Researcher: An arginine sits in a strand of this site, with a cluster of glutamates just along the chain. The target is a DUF1653 domain-containing protein from Gammaproteobacteria, and the binder is an antibody Fv.

Target: MLKTGTYQHFKGNYYQVLHIGRHSETEEYMVVYHPADNKEDIWLRPLTMFDETIERDGKMLKRFSFVKP

Starting design: VH: EVQLVQSGAEVKKPGASVKVSCKASGYTFTSHSIHWVRQAPGQGLEWIGGIRPAFGVTKYRQKFQGRVTMTADTSTSTVYMELSSLRSEDTAVYYCARALIIVRDGGVTLVLDVWGQGTLVTVSS VL: DVQVTQSPSSLSASVGDRVTITCRSSQSVLEIFGRYMLSWYLHKPGKAPQLLIYEASVRASGVPDRFSGSGSGTDFTLTISSLQPEDFATYYCMQEQNASLTFGQGTKVEIK

In silico complex, binder last:
């Protein structure tokens, strides 16, 4: 599940998900987002990596957690 | 008019290979992926794989990995699917289909919107 | 691998009947921005398959409004509100995940 809006990275920083596209060669889903404090700093990440579960201090958590629209 | 026209029926013996062509017209060939789907007698539709013609990038269903090769010739707007080491269970109608990416309300949904007429491949001893 | 199972495998119905076909995936169907990456296709003997529904519930262009789709998560439904003579066919759901496609085994709708 992916929503547009504000996400928090597991390290605490906030990001804004703007859009989703597809990688032009593979057609895999690509998340378009930026740091909350710099809307001109546009980043791309495969959806599989954006939406993945990670292990931190023995706990399983999302790399990015949805906060609000 | 968008069309996909496939090569004619084939009869093959077990262990042989078959190469089916799919000629596209009516759209920008390099702007869409082409997928191959088959239907064996009395069975449902089965996805084989897809190709991005502009880049030659392929993705195959794991079941077919190592036996299938998809290629594209952009100068003739034609995609080919070759299936090797044929068995009797490979008897099927093989379809090519164009993938359309539907862009609406932030979505980028993949559908198979235009299909070729199908190619019967019969594998018998 | 993702497995997609349709229910029933076949059914007999009369013109005017309400028909419901279920599609169940072994894993949650990908949901992006509130839209499920699941589509429905109609296939008649001797013809190529035809797109009916995409994003679980959106009718493709030219598809009559007697066709509707619904569902979420792993369970999806195609409904034909009043079956017409041209609707006797086999119906397939298909899910997409990163350009990999998986069809259900199909549901054959036959005239009673």
């Amino acid at each position: 599940m992916l929503k547009t809006g504000t996400y928090q990275h597991f390290k605490g920083n906030y990001y804004q998900v703007l859009h989703i596209g597809r990688h032009s060669e593979t057609e895999e889903y690509m998340v378009v987002y930026h740091p909350a404090d710099n809307k001109e700093d546009i980043w791309l990440r495969p959806l599989t990596m954006f939406d993945e579960t990670i292990e931190r201090d023995g706990k399983m958590l999302k790399r990015f957690s949805f906060v609000k629209p | 008019e968008v069309q996909l026209v496939q090569s004619g029926a084939e009869v093959k013996k077990p262990g042989a290979s078959v190469k089916v062509s799919c000629k596209a017209s009516g759209y920008t060939f390099t702007s869409h992926s082409i997928h191959w789907v088959r239907q064996a007698p009395g069975q449902g539709l089965e996805w084989i794989g897809g190709i991005r013609p502009a880049f030659g990038v392929t993705k195959y269903r794991q079941k077919f990995q190592g036996r299938v090769t998809m290629t594209a010739d952009t100068s003739t707007s034609t995609v080919y699917m070759e299936l090797s080491s044929l068995r009797s269970e490979d008897t099927a109608v093989y379809y090519c289909a164009r993938a359309l990416i539907i862009v609406r309300d932030g979505g980028v949904t993949l559908v198979l919107d235009v299909w070729g007429q199908g190619t019967l491949v019969t594998v018998s001893s | 691998d993702v497995q997609v199972t349709q229910s029933p495998s076949s059914l007999s119905a009369s013109v005017g009947d309400r028909v419901t076909i279920t599609c169940r995936s072994s894993q949650s169907v990908l949901e992006i921005f509130g839209r499920y990456m699941l589509s429905w296709y109609l296939h008649k003997p001797g013809k190529a398959p035809q797109l009916l529904i995409y994003e679980a519930s959106v009718r493709a262009s030219g598809v009559p409004d007697r066709f509707s789709g619904s569902g979420s998560g792993t369970d999806f439904t195609l409904t034909i509100s009043s079956l017409q003579p041209e609707d006797f066919a086999t119906y397939y759901c298909m899910q997409e995940q990163n350009a990999s496609l998986t069809f259900g085994q199909g549901t054959k709708v036959e005239i009673k």

How do they meet?

Modeller: That arginine, R22, touches H:I101, H:V108 and H:L110 of CDR-H3 and forms a salt bridge with L:E96. CDR-H2 covers S24 to E28, while CDR-L1 lies against the target's N-terminus, I20 and Y29. H: and L: mark the heavy and light chains, target residues have no prefix, and numbering is sequential along each chain. Every structure and binding outcome here comes from computation rather than experiment.

Researcher: What does H:G106K do in CDR-H3?

Modeller: Predicted binding is stronger, and this design becomes the incumbent. Glycine only grazes H19 and I20, whereas lysine rests against H19 and hydrogen-bonds to the L18 backbone. Its reach probably helps. L:F33 also gains V17, although H:V108 loses I20.

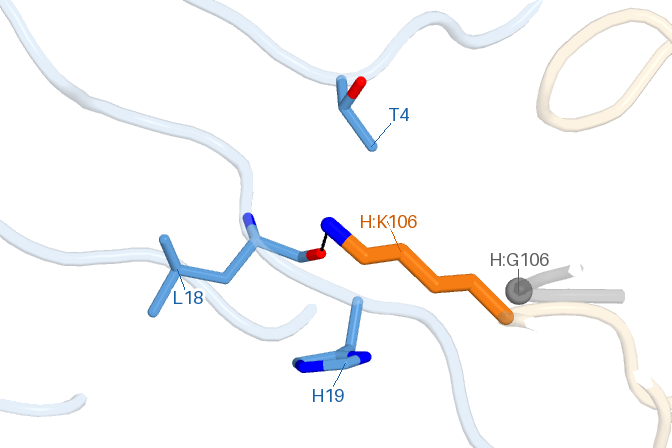
H:G106K beside T4, L18 and H19, with the old side chain gray, the new one orange and target residues blue. Dashes in these pictures mark polar contacts in a single prediction; only those that persist from model to model count as bonds in the text.

Researcher: And H:F55Y/H:L110K, in CDR-H2 and CDR-H3?

Modeller: The pair gives weaker predicted binding. Either ring at H:55 contacts E25. The lysine forms a salt bridge with E27 but puts positive charge beside R22, where leucine offers neutral packing. Repulsion may outweigh the bridge, though neither substitution is isolated.

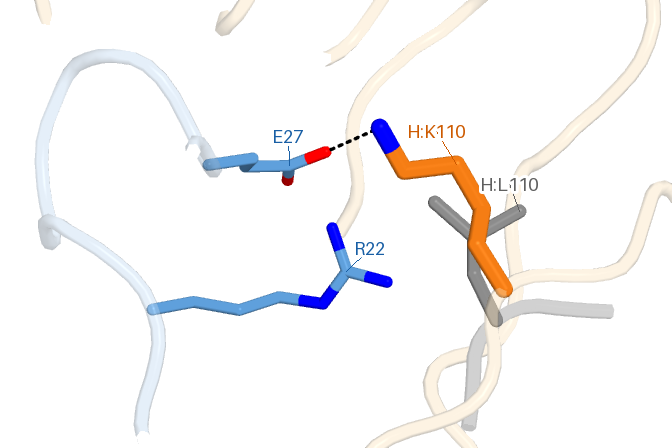
H:L110K with target residues R22 and E27.

Researcher: What about H:I101V in CDR-H3?

Modeller: Predicted binding is much weaker. Valine still touches R22, but the backbone hydrogen bond from H:V108 to R22 disappears. In this design, removing one methyl group may change how the loop settles around the arginine.

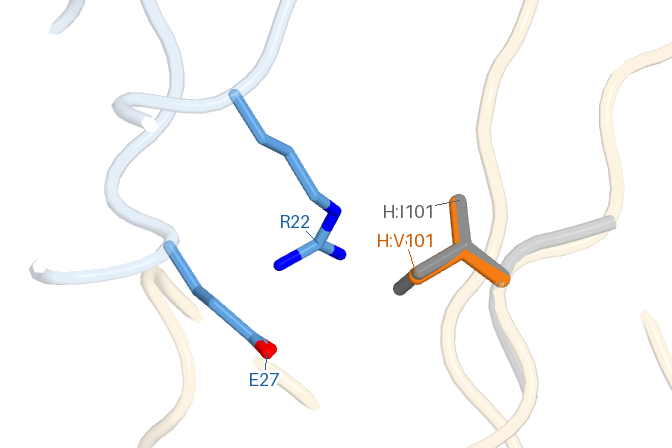
H:I101V near R22 and E27.

Researcher: How does H:V108I/L:N98L fare, changing both CDR3 loops?

Modeller: It is much weaker in predicted binding, with no reliable placement on the target. In the incumbent, H:V108 fits against G21, R22 and Y29, while L:N98 touches E28 and hydrogen-bonds to the Y29 backbone. Added bulk or the missing amide could be responsible.

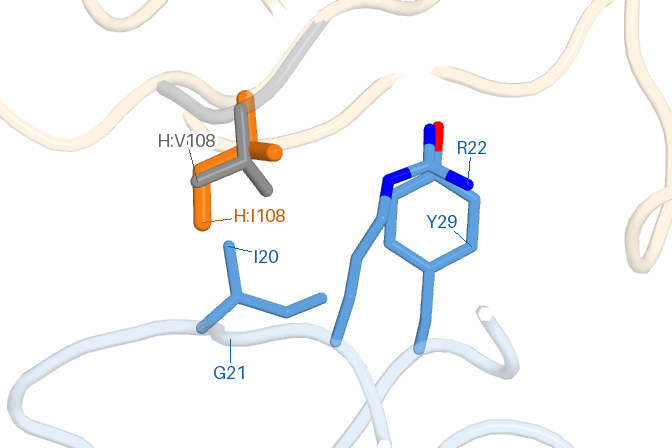
H:V108I with I20, G21, R22 and Y29.

Researcher: What happens with H:H32Y/H:K106G?

Modeller: Again predicted binding is much weaker, and the pose is uncertain. Glycine removes the side chain that reaches L18 and H19. Yet the starting design docks with that glycine, which casts suspicion on the CDR-H1 tyrosine, even though H:H32 has no consistent target contact.

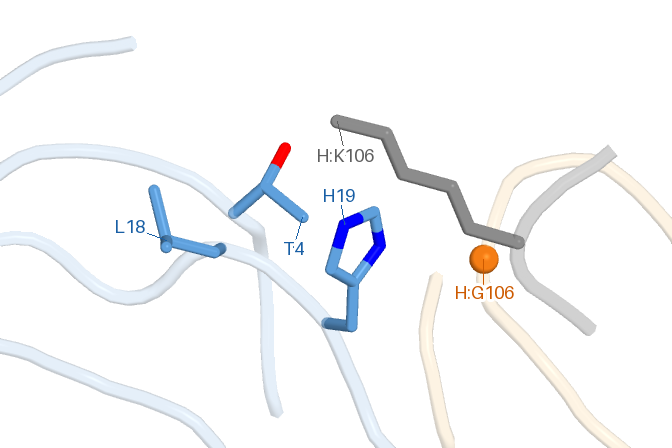
H:K106G beside T4, L18 and H19.

Researcher: And an aromatic ring, H:L110F?

Modeller: That makes predicted binding much weaker. Leucine sits against R22, but phenylalanine only brushes R22 and Y29. The H:V108 backbone bond to R22 goes, as do the H:K59 salt bridge with E28 and the H:V57 contact with T26. The larger ring may shift the heavy chain.

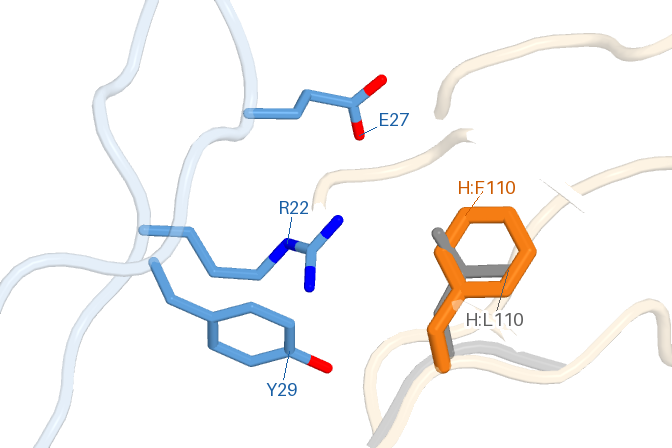
H:L110F with R22, E27 and Y29.

Researcher: What comes of H:G107N in CDR-H3?

Modeller: Stronger predicted binding, so it joins H:G106K in the incumbent. Glycine makes no lasting contact, and asparagine only skims I20. However, H:V108 regains I20 as H:K106 loosens from H19, suggesting a benefit through loop shape.

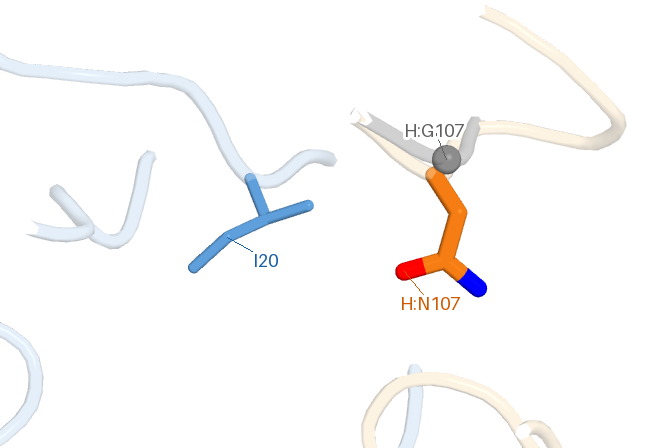
H:G107N next to I20.

Researcher: How about H:V57I/H:I101V?

Modeller: Predicted binding is weaker than the new incumbent's. In CDR-H2, isoleucine keeps E25 but loses T26, so the extra carbon buys no extra coverage. H:V101 still meets R22, and H:R52 gains a salt bridge with E27. Either substitution could carry the cost.

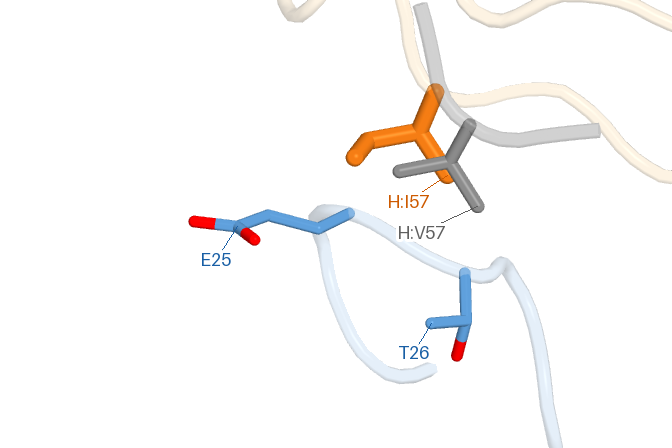
H:V57I beside E25 and T26.

Researcher: And H:I101V/L:Q97D, which brings in CDR-L3?

Modeller: Predicted binding is about the same, and the incumbent stays. Valine retains R22, and neither residue at L:97 steadily contacts the target. H:R52 bridges to E27, and L:I32 gains L47. The aspartate may offset a cost of valine, or this incumbent may tolerate valine better.

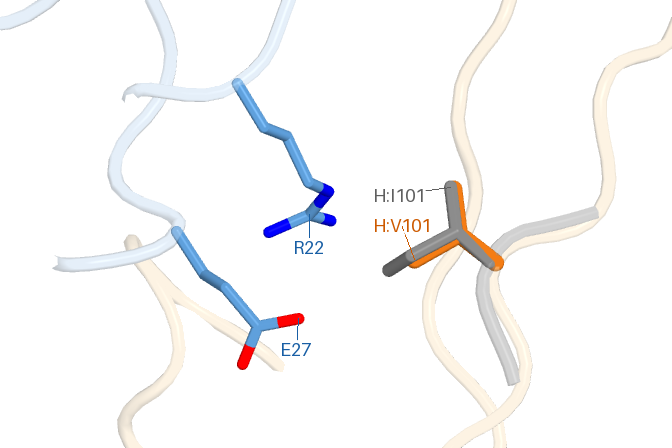
H:I101V with R22 and E27.

Researcher: What does L:V58T do in CDR-L2?

Modeller: It leaves predicted binding essentially unchanged and is not kept. Neither valine nor the similarly shaped threonine engages the target, which probably explains the indifference.

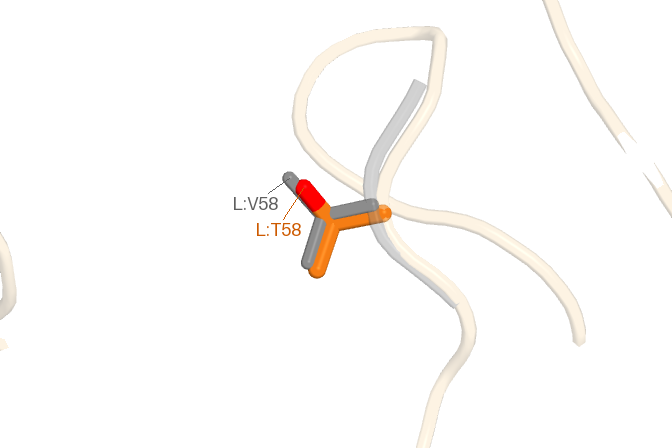
L:V58T, with no target residue close enough to draw.

Researcher: What about an acid, H:L110D?

Modeller: Predicted binding becomes much weaker, and no dependable pose emerges. The incumbent's leucine lightly touches both R22 and E27. Aspartate might pair with the arginine, but it would also face a like charge and give up nonpolar surface.

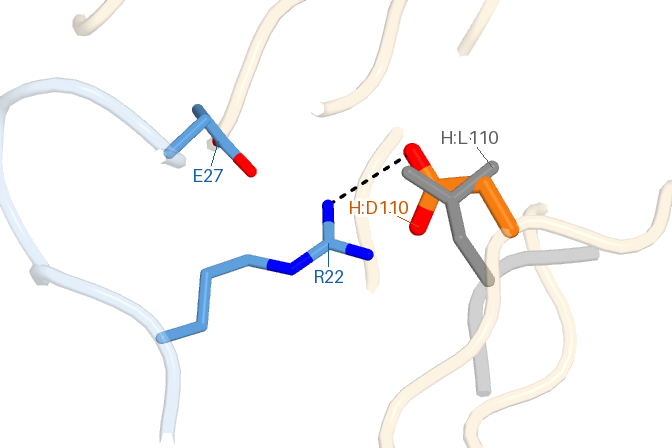
H:L110D near R22 and E27.

Researcher: And H:S31D/L:Q97D, in CDR-H1 and CDR-L3?

Modeller: Together they give stronger predicted binding, and both enter the incumbent. Neither position has a stable target contact before or after, and the only gain is L:I32 against L47. The contacts do not really explain this result, and neither aspartate can take sole credit.

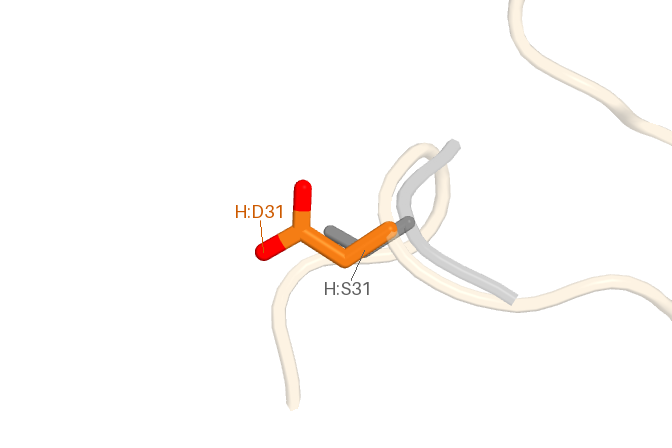
H:S31D, with no target residue within drawing range.

Researcher: How does H:H35R in CDR-H1 compare?

Modeller: Predicted binding holds roughly level, so histidine stays. Arginine turns a faint contact with E27 into a salt bridge, but H:V57 loses T26 and L:I32 loses L47. The gain and losses may cancel.

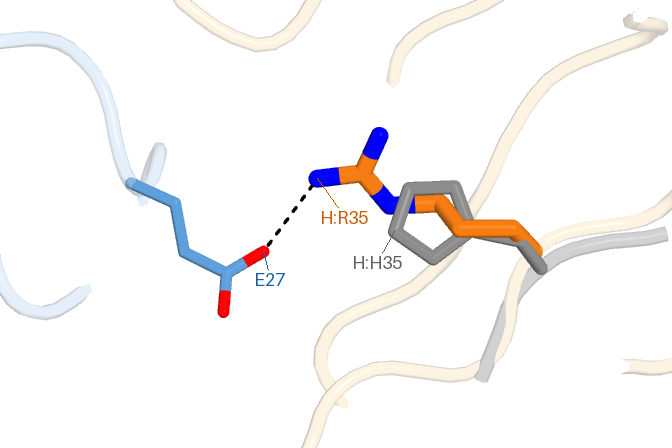
H:H35R beside E27.

Researcher: What follows from H:I101Q/H:N107H?

Modeller: Much weaker predicted binding. Glutamine trades packing against R22 for a hydrogen bond to E27, while histidine, like asparagine, hardly reaches I20. H:K106 gains H19 and a backbone bond with I20, but H:V108 loses G21 and Y29. The new polar contacts seem a poor exchange, though the substitutions' effects cannot be separated.

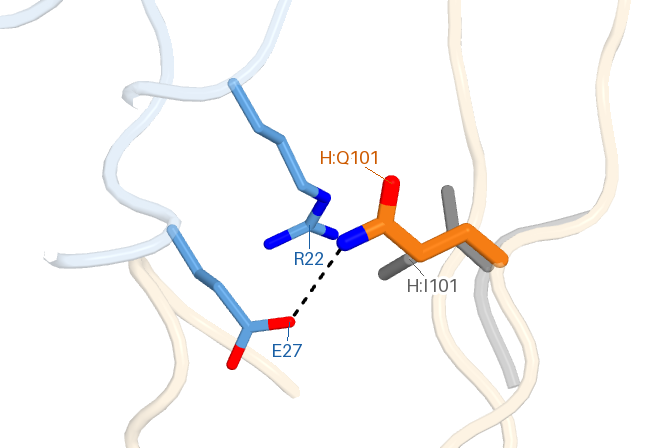
H:I101Q with R22 and E27.

Researcher: And H:K106M/L:F33Y, in CDR-H3 and CDR-L1?

Modeller: This design's predicted binding is much weaker. The incumbent's lysine lightly touches T4 and L18 to I20, and methionine brushes only H19 and I20. Tyrosine keeps the backbone bond with L2 and adds a hydrogen bond to the I20 backbone, but sheds packing against L2, K3, V17 and H19. H:V108 also loses G21 and Y29. The hydroxyl may reposition the ring, although methionine could contribute too.

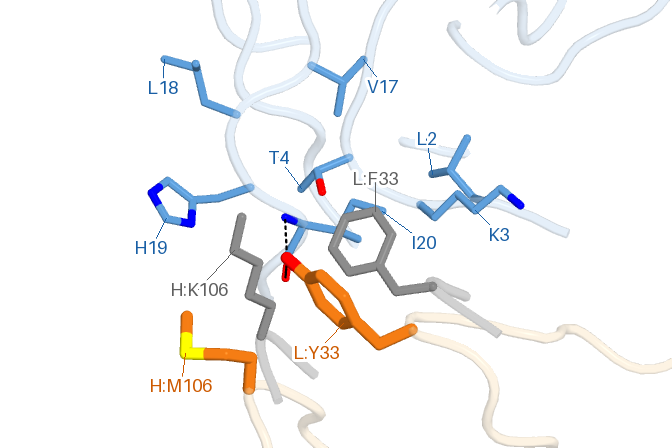
L:F33Y and H:K106M with L2, K3, T4 and V17 to I20.

Researcher: What does H:L110D do in the present incumbent?

Modeller: Once more, predicted binding is much weaker, without a trustworthy pose. Leucine's contacts with R22 and E27 are slight, yet designs with lysine, phenylalanine or aspartate here all fall behind. The space appears to suit a moderately sized, uncharged side chain.

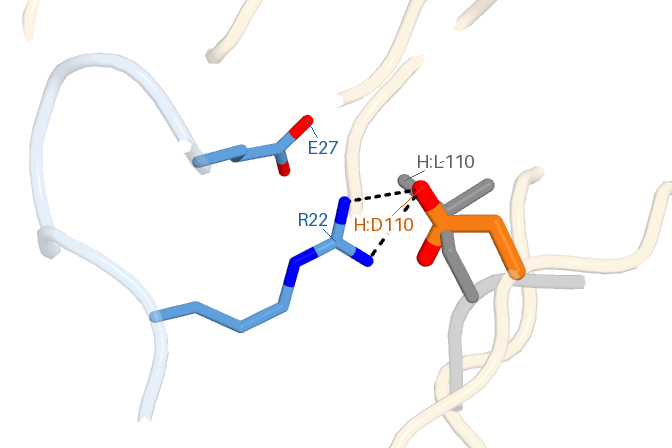
H:L110D alongside R22 and E27.

Researcher: Which design is best overall?

Modeller: The one carrying H:S31D/H:G106K/H:G107N/L:Q97D. Its predicted binding is much stronger than the starting design's, with moderate confidence in the modelled interface.

Final design: VH: EVQLVQSGAEVKKPGASVKVSCKASGYTFTDHSIHWVRQAPGQGLEWIGGIRPAFGVTKYRQKFQGRVTMTADTSTSTVYMELSSLRSEDTAVYYCARALIIVRDKNVTLVLDVWGQGTLVTVSS VL: DVQVTQSPSSLSASVGDRVTITCRSSQSVLEIFGRYMLSWYLHKPGKAPQLLIYEASVRASGVPDRFSGSGSGTDFTLTISSLQPEDFATYYCMQEDNASLTFGQGTKVEIK

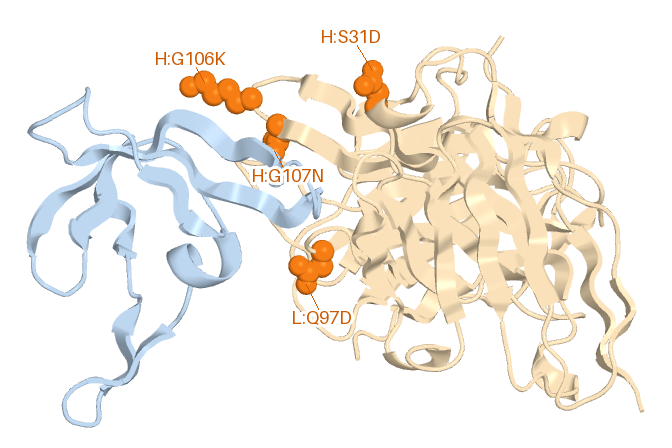
The whole final complex, with the target pale blue, the binder pale orange and side chains that differ from the start as orange spheres.

Researcher: So what does this target want from a binder?

Modeller: The predictions favor aliphatic side chains around R22: isoleucine at H:101, leucine at H:110 and valine at H:108, whose backbone also bonds to the arginine. L:E96 supplies the countercharge. Nonpolar L:L30, L:I32 and L:F33 cover the patch spanning L2, I20, Y29 and L47. Along the acidic stretch, the models retain H:S33, H:R52 and H:K59 as polar partners, H:F55 and H:V57 for packing, and the L:N98 hydrogen bond to Y29, though none is varied alone.

They also favor lysine at H:106, asparagine at H:107 and the pair of aspartates outside the contact surface. They argue against charge or an aromatic ring at H:110, and for caution in shortening H:I101 or enlarging H:V108. Designs that gain a hydrogen bond or salt bridge while giving up packing around R22, Y29 or the N-terminus tend toward weaker predicted binding.